Minibinder design against colipase-like protein 2

Target, colipase-like protein 2: MATTFALLVGVLLHCWGAHSLHTKNDRDRCFHHSECRSDCCLMDLDVGGAFCAPKGRITMACLPQTKGATNIICPCRIGLTCTSKDQMCPRRCHMI

Starting binder: NNHNYIPTSAERFILRLINRILRFVKREIKKEKKPHIKKQYEKVYKDLQDLKKKIEKGEIENSSESEKKLIDIKNKLDDADHQ

This is the structural model for those sequences.
Amino acid sequence: MATTFALLVGVLLHCWGAHSLHTKNDRDRCFHHSECRSDCCLMDLDVGGAFCAPKGRITMACLPQTKGATNIICPCRIGLTCTSKDQMCPRRCHMI
Amino acid sequence: NNHNYIPTSAERFILRLINRILRFVKREIKKEKKPHIKKQYEKVYKDLQDLKKKIEKGEIENSSESEKKLIDIKNKLDDADHQ
Repeated sequence: MATTFALLVGVLLHCWGAHSLHTKNDRDRCFHHSECRSDCCLMDLDVGGAFCAPKGRITMACLPQTKGATNIICPCRIGLTCTSKDQMCPRRCHMI
Repeated sequence: NNHNYIPTSAERFILRLINRILRFVKREIKKEKKPHIKKQYEKVYKDLQDLKKKIEKGEIENSSESEKKLIDIKNKLDDADHQ
């Protein structure tokens, strides 16, 4: 009983760890947004690869979430919008 | 457009991102051994150079359109990078 339960739990945890969504912490290596608690998998353009990063806070630079696997710059946190003051300024996170 | 066009702050921000991506893609081209993937990276490199030139000449209507074009190219990069 106990040995069978431990083996089943071990197999489920292994599979869920491989397929679990939104479980990786900031700075963890990622291949897709869905792996990250933040929902942002950010490219490291200097070294290569990507890592989980927080979404933008108020006043931080931003771009929309890519439809692909990784971002160049993370989008804004929930409750913020990625807009610019005018066409001459970069987009930043603002209160909705 | 004019030979004296000065990019806006928004455009300069996008140009800095483009330059970083160009350096990344150039490194990937050098180390890629599969011809069809290498060709995909080379297309991304050319598209980024073309976008950069258009922004520098003031040929893109606004920074939102420049961002859209950059994101479209990034999606092509993802396709090459994940093969």

All structures and binding outcomes here are computed predictions, with no experimental measurements behind them.

Trial 1. In this model, E67M appears to leave the binder worse at binding the target. In binder helix 3, E67 rests against target L63 and forms a salt bridge with R91. Methionine keeps only L63, and binder D78 loses hydrogen bonds to target A69 and T70. The missing charge pair is a likely cause.

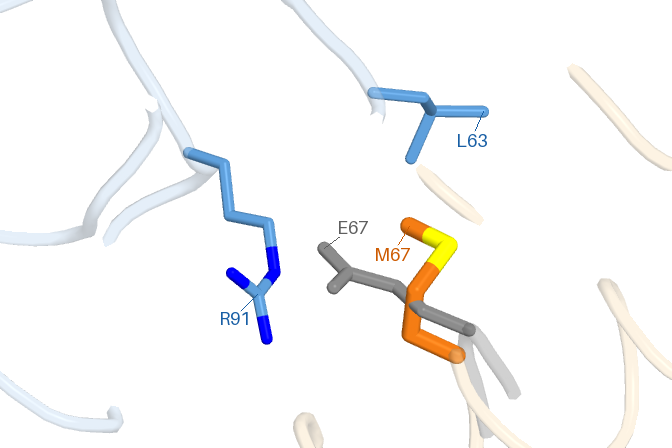
E67M beside target L63 and R91, with the old side chain gray, the new one orange and target residues blue. Only one of the repeated predictions is pictured each time, with dashes for its possible hydrogen bonds; the text follows the consensus of the predictions, so the two can differ.

Trial 2. R20Y, compared with the starting design, is predicted to reduce affinity. In helix 1, tyrosine still touches target L45 and adds a hydrogen bond to its backbone, but gives up arginine's salt bridge with target D46. That acidic site probably prefers a positive partner.

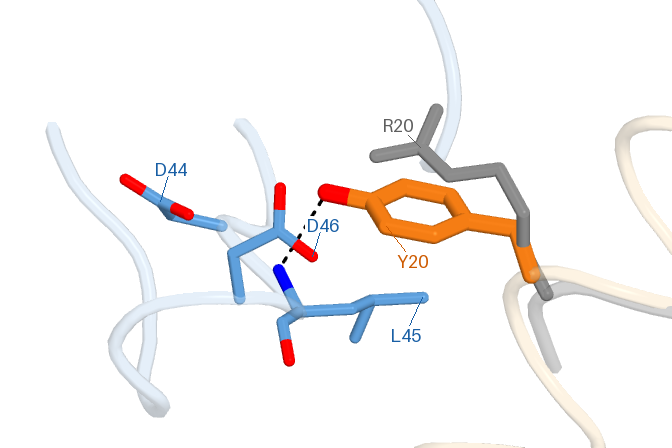
R20Y beside target D44, L45 and D46.

Trial 3. If N62S were made, binding would probably be about the same. This loop asparagine touches target Q87, while the shorter serine has no lasting contact, so the interaction seems dispensable. The substitution is not kept.

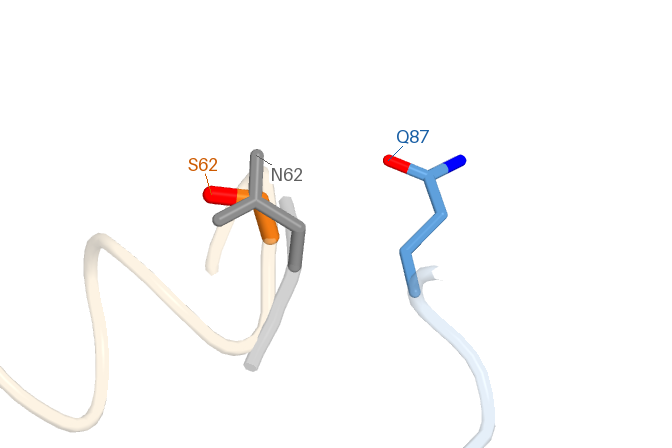
N62S beside target Q87.

Trial 4. The L77V variant is predicted to bind the target worse. Both leucine and valine only graze target M43 from helix 3, though binder I71 loses touch with target P64. The local contacts explain little; valine's lower helix propensity may contribute.

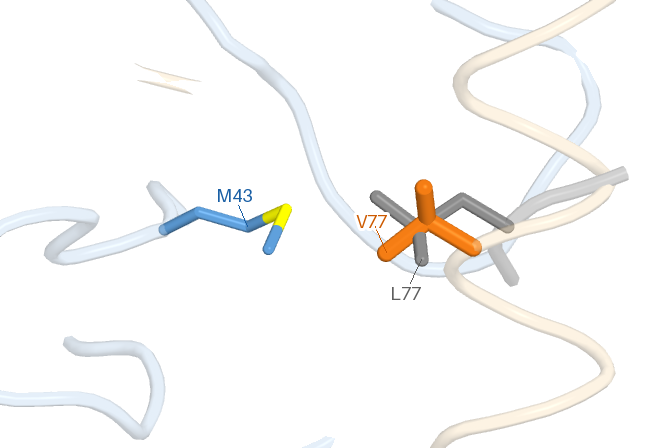
L77V beside target M43.

Trial 5. With F13A and R20Y together, modelled binding is far weaker than for the starting design. In helix 1, F13 lies against target A61, I73 and P90, whereas alanine just brushes P90. Tyrosine again forfeits the salt bridge to target D46. Since R20Y alone costs less, removing the hydrophobic bulk at position 13 probably adds to the loss.

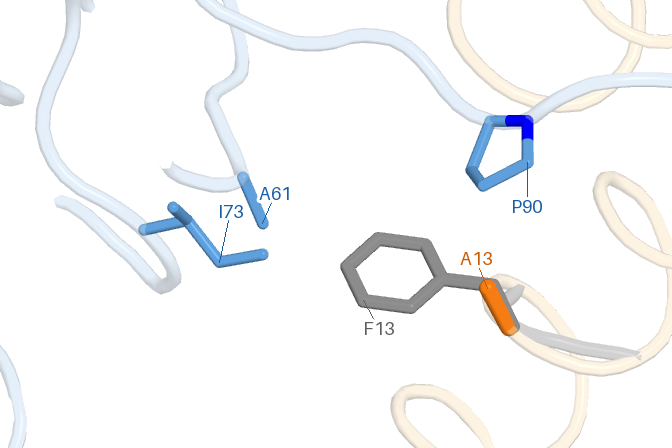
F13A beside target A61, I73 and P90.

Trial 6. The binder bearing T8N and I71L is expected to stick to the target better than the starting design. Loop position 8 touches target M88 either way. In helix 3, isoleucine meets only target P64, while leucine also reaches L63 and T66. That broader fit may outweigh contacts lost by binder L70 and K74, but neither substitution is tested alone. Both carry forward into the best design so far.

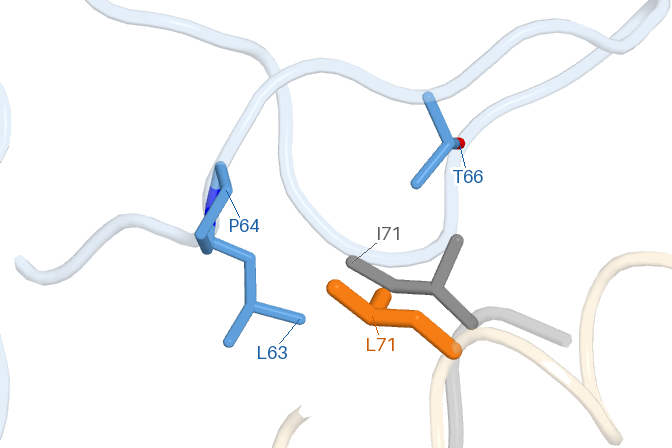
I71L beside target L63, P64 and T66.

Trial 7. In this model, S9A appears to leave binding no better or worse. This helix 1 residue hydrogen-bonds to target M88 backbone to backbone, which alanine does too, suggesting that the hydroxyl is unnecessary. Serine stays.

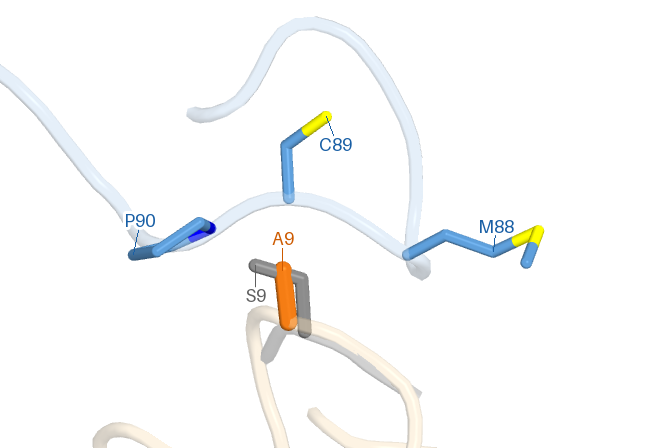
S9A beside target M88, C89 and P90.

Trial 8. F13W, compared with the best design so far, is predicted to preserve affinity. Tryptophan keeps phenylalanine's contacts with target A61, I73 and P90 and extends to L63. The larger ring fits without evident benefit and is not adopted.

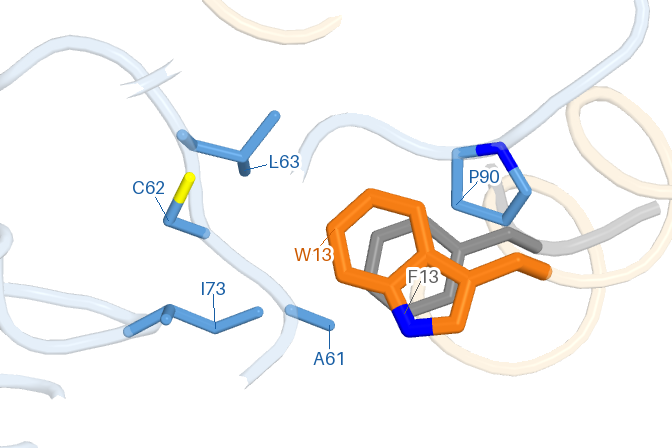
F13W beside target A61, L63, I73 and P90.

Trial 9. If F13I and S64H were made, binding would probably be compromised. Isoleucine keeps target P90 but loses A61 and I73. In helix 3, histidine hydrogen-bonds to target S84 and R91, where serine had no lasting contact. Meanwhile binder S9 and A10 lose their backbone hydrogen bonds to target M88, which may outweigh the gains. Either substitution could be responsible, and both are dropped.

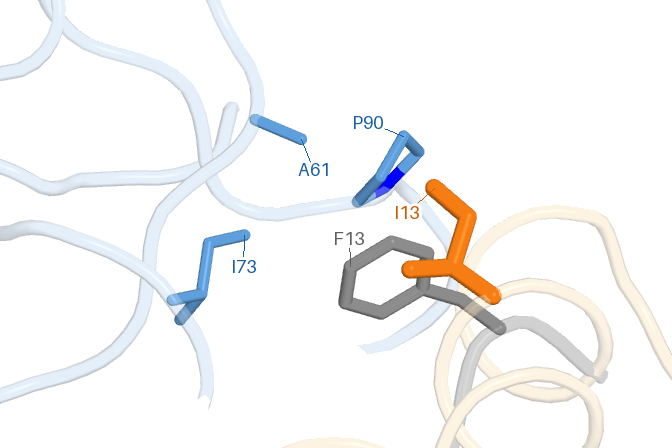
F13I beside target A61, I73 and P90.

Trial 10. The I21R variant is predicted to bind far worse. In helix 1, isoleucine sits against target L45 and I72. Arginine leaves I72 and hydrogen-bonds to the target backbone at D44 and L45, while binder F24 shifts from target M43 and L45 to D46 and V47. A charge in this hydrophobic patch probably costs more than the new bonds return.

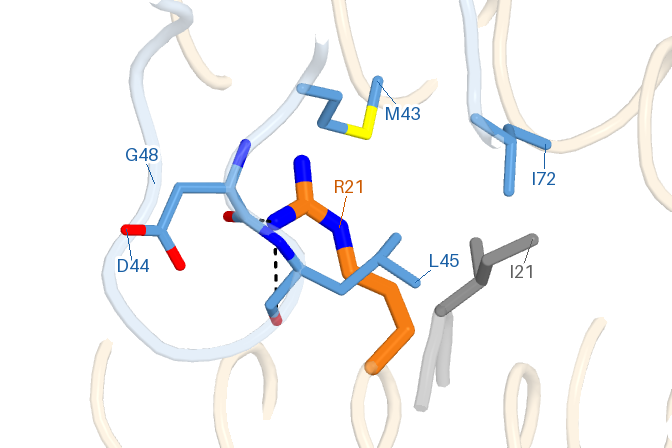
I21R beside target M43, D44, L45 and I72.

Trial 11. With I21M and N75D, computed binding is stronger than for the best design so far. Methionine preserves the nonpolar contacts with target L45 and I72. In helix 3, asparagine only skims target T66 and K67, while aspartate settles against K67, plausibly helped by its opposite charge. Binder L70 also regains target I72. The credit cannot be divided here, and both substitutions are kept.

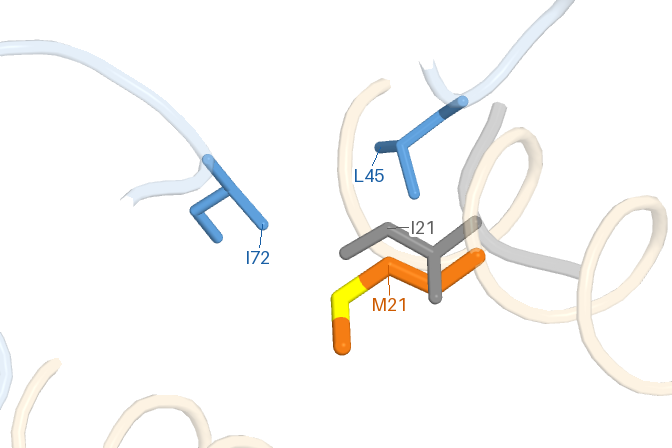
I21M beside target L45 and I72.

Trial 12. The binder bearing F13M is expected to stick about as well as the best design so far. Methionine touches target P90 but not A61 or I73, so neither those two contacts nor an aromatic ring seems essential. Phenylalanine stays.

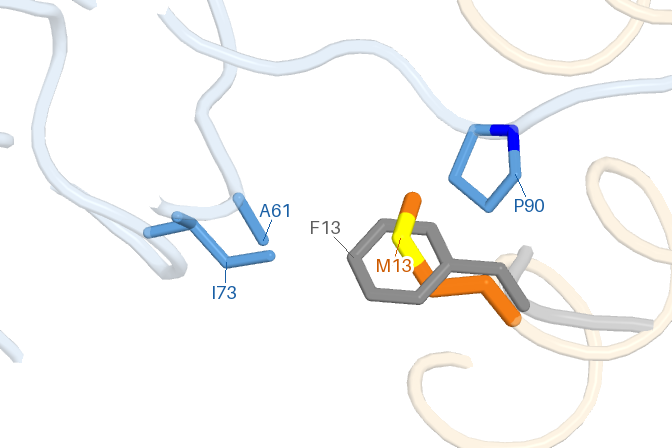
F13M beside target A61, I73 and P90.

Trial 13. In this model, F13W with M21I appears to leave binding about the same. Tryptophan again adds target L63, and isoleucine meets target L45 and I72 just as methionine does. Position 21 seems to accept either hydrophobic side chain. Neither substitution is kept.

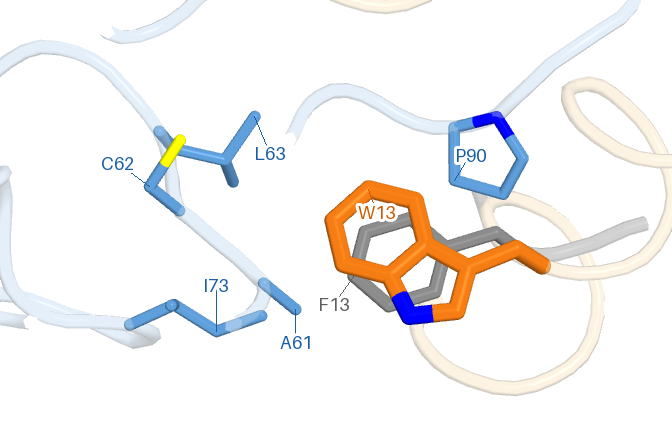
F13W beside target A61, L63, I73 and P90.

Trial 14. F24L, compared with the best design so far, is predicted to enhance affinity. In helix 1, leucine keeps the contacts with target L45 and G48 and gives up M43. On helix 3, binder L71 gains contact with target T66, and binder K74 and D75 hydrogen-bond to it, although hydrogen bonds to target L45 and T70 are lost. The smaller side chain may let the two helices seat more comfortably. F24L carries forward.

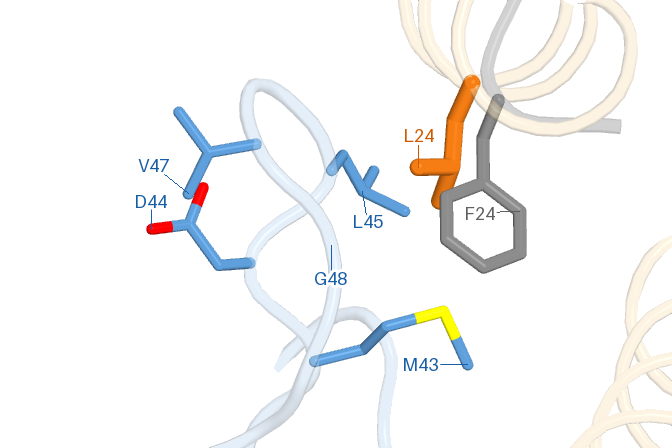
F24L beside target M43, L45 and G48.

Trial 15. If L24R and D78V were made, binding would probably be little changed. Arginine keeps target L45 but loses G48. In helix 3, valine gives up aspartate's hydrogen bonds to target A69 and T70, still touches both, and adds M43. Nonpolar contact may compensate for the lost bonds, or the substitutions may offset each other. Neither is kept.

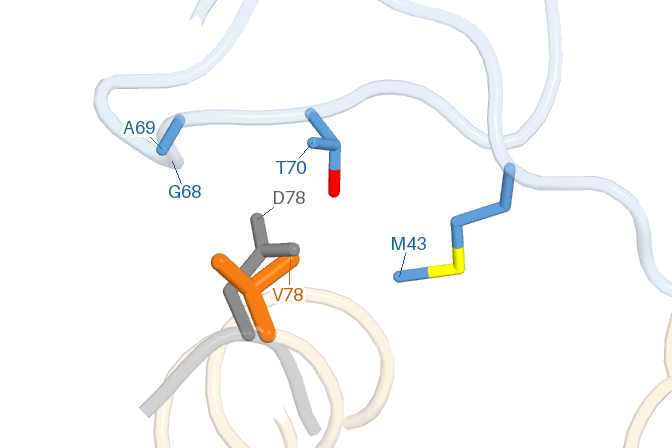
D78V beside target M43, A69 and T70.

Trial 16. The variant with F13L and M21E is predicted to bind far worse. Leucine retains only target P90, and glutamate loses target L45 and scarcely reaches I72. The salt bridge from binder R20 to target D46 also disappears. As with I21R, charge at position 21 is a likely cause, though F13L may share the blame.

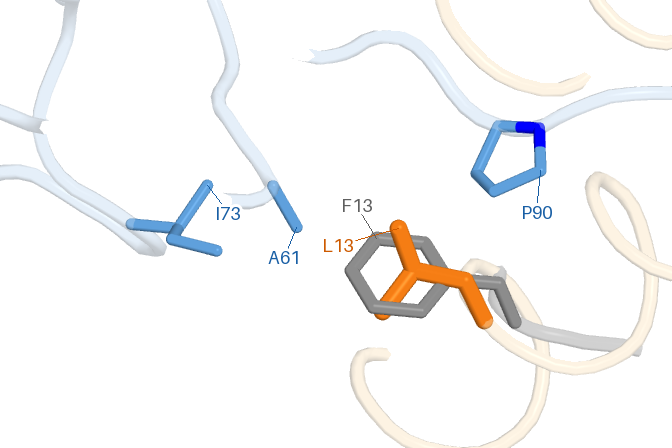
F13L beside target A61, I73 and P90.

Trial 17. With D75H and H82M, modelled binding is weaker than for the best design so far. In helix 3, D75 hydrogen-bonds to target T66, while binder H82 lies against target F31 and bonds to its backbone. Neither replacement holds a contact, so either loss could explain the decline.

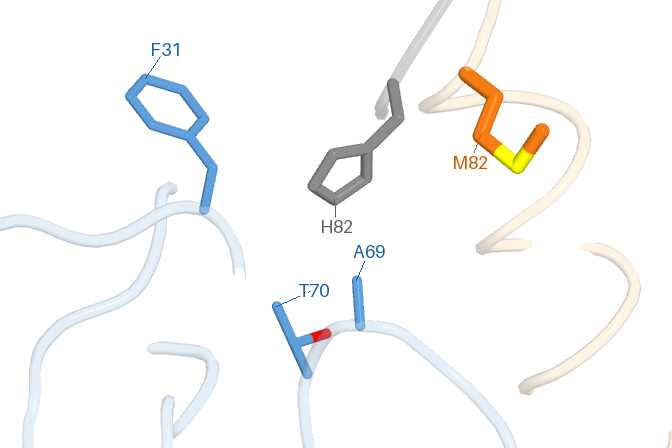
H82M beside target F31, A69 and T70.

Trial 18. The binder bearing A10Q and E67D is expected to stick worse than the best design so far. In helix 1, glutamine keeps alanine's contacts with target M88 and C89 and adds P90. Aspartate keeps the salt bridge to target R91 but no longer lies against it, and binder L71, K74 and D75 all lose target T66. The shorter acid may shift helix 3, though its effect is not isolated. Both substitutions are dropped.

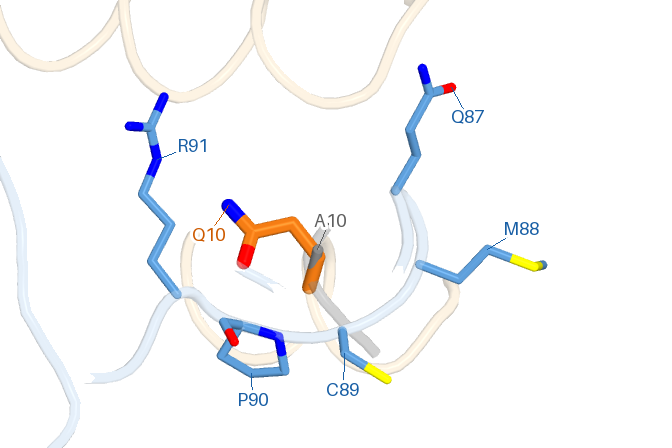
A10Q beside target M88, C89 and P90.

The best design overall comes from trial 14 and carries T8N, I21M, F24L, I71L and N75D. It is predicted to bind far better than the starting design, with a confidently modelled interface.

Final binder: NNHNYIPNSAERFILRLINRMLRLVKREIKKEKKPHIKKQYEKVYKDLQDLKKKIEKGEIENSSESEKKLLDIKDKLDDADHQ

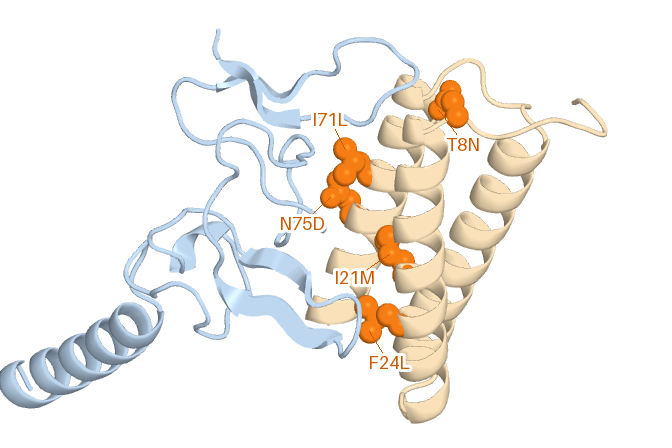
The final complex, with the target pale blue, the binder pale orange and side chains that differ from the start as orange spheres.

On binder helix 1, the predictions favor methionine or isoleucine at position 21 against target L45 and I72, leucine over phenylalanine at 24, and arginine at 20 to pair with target D46. Position 13 suits a large hydrophobic side chain near target P90, whether phenylalanine, tryptophan or methionine. Positions 9 and 10 hold target M88 through their backbones.

On helix 3, they favor glutamate at 67 opposite target R91 and leucine over valine at 77. Paired substitutions also support leucine at 71 and aspartate at 75 along the target's P64 to K67 stretch, and histidine at 82 by target F31. The predictions argue most strongly against charge at 21 and, from a paired trial, alanine at 13. They also disfavor giving up either salt bridge or trading the backbone bonds to target M88 for new contacts elsewhere.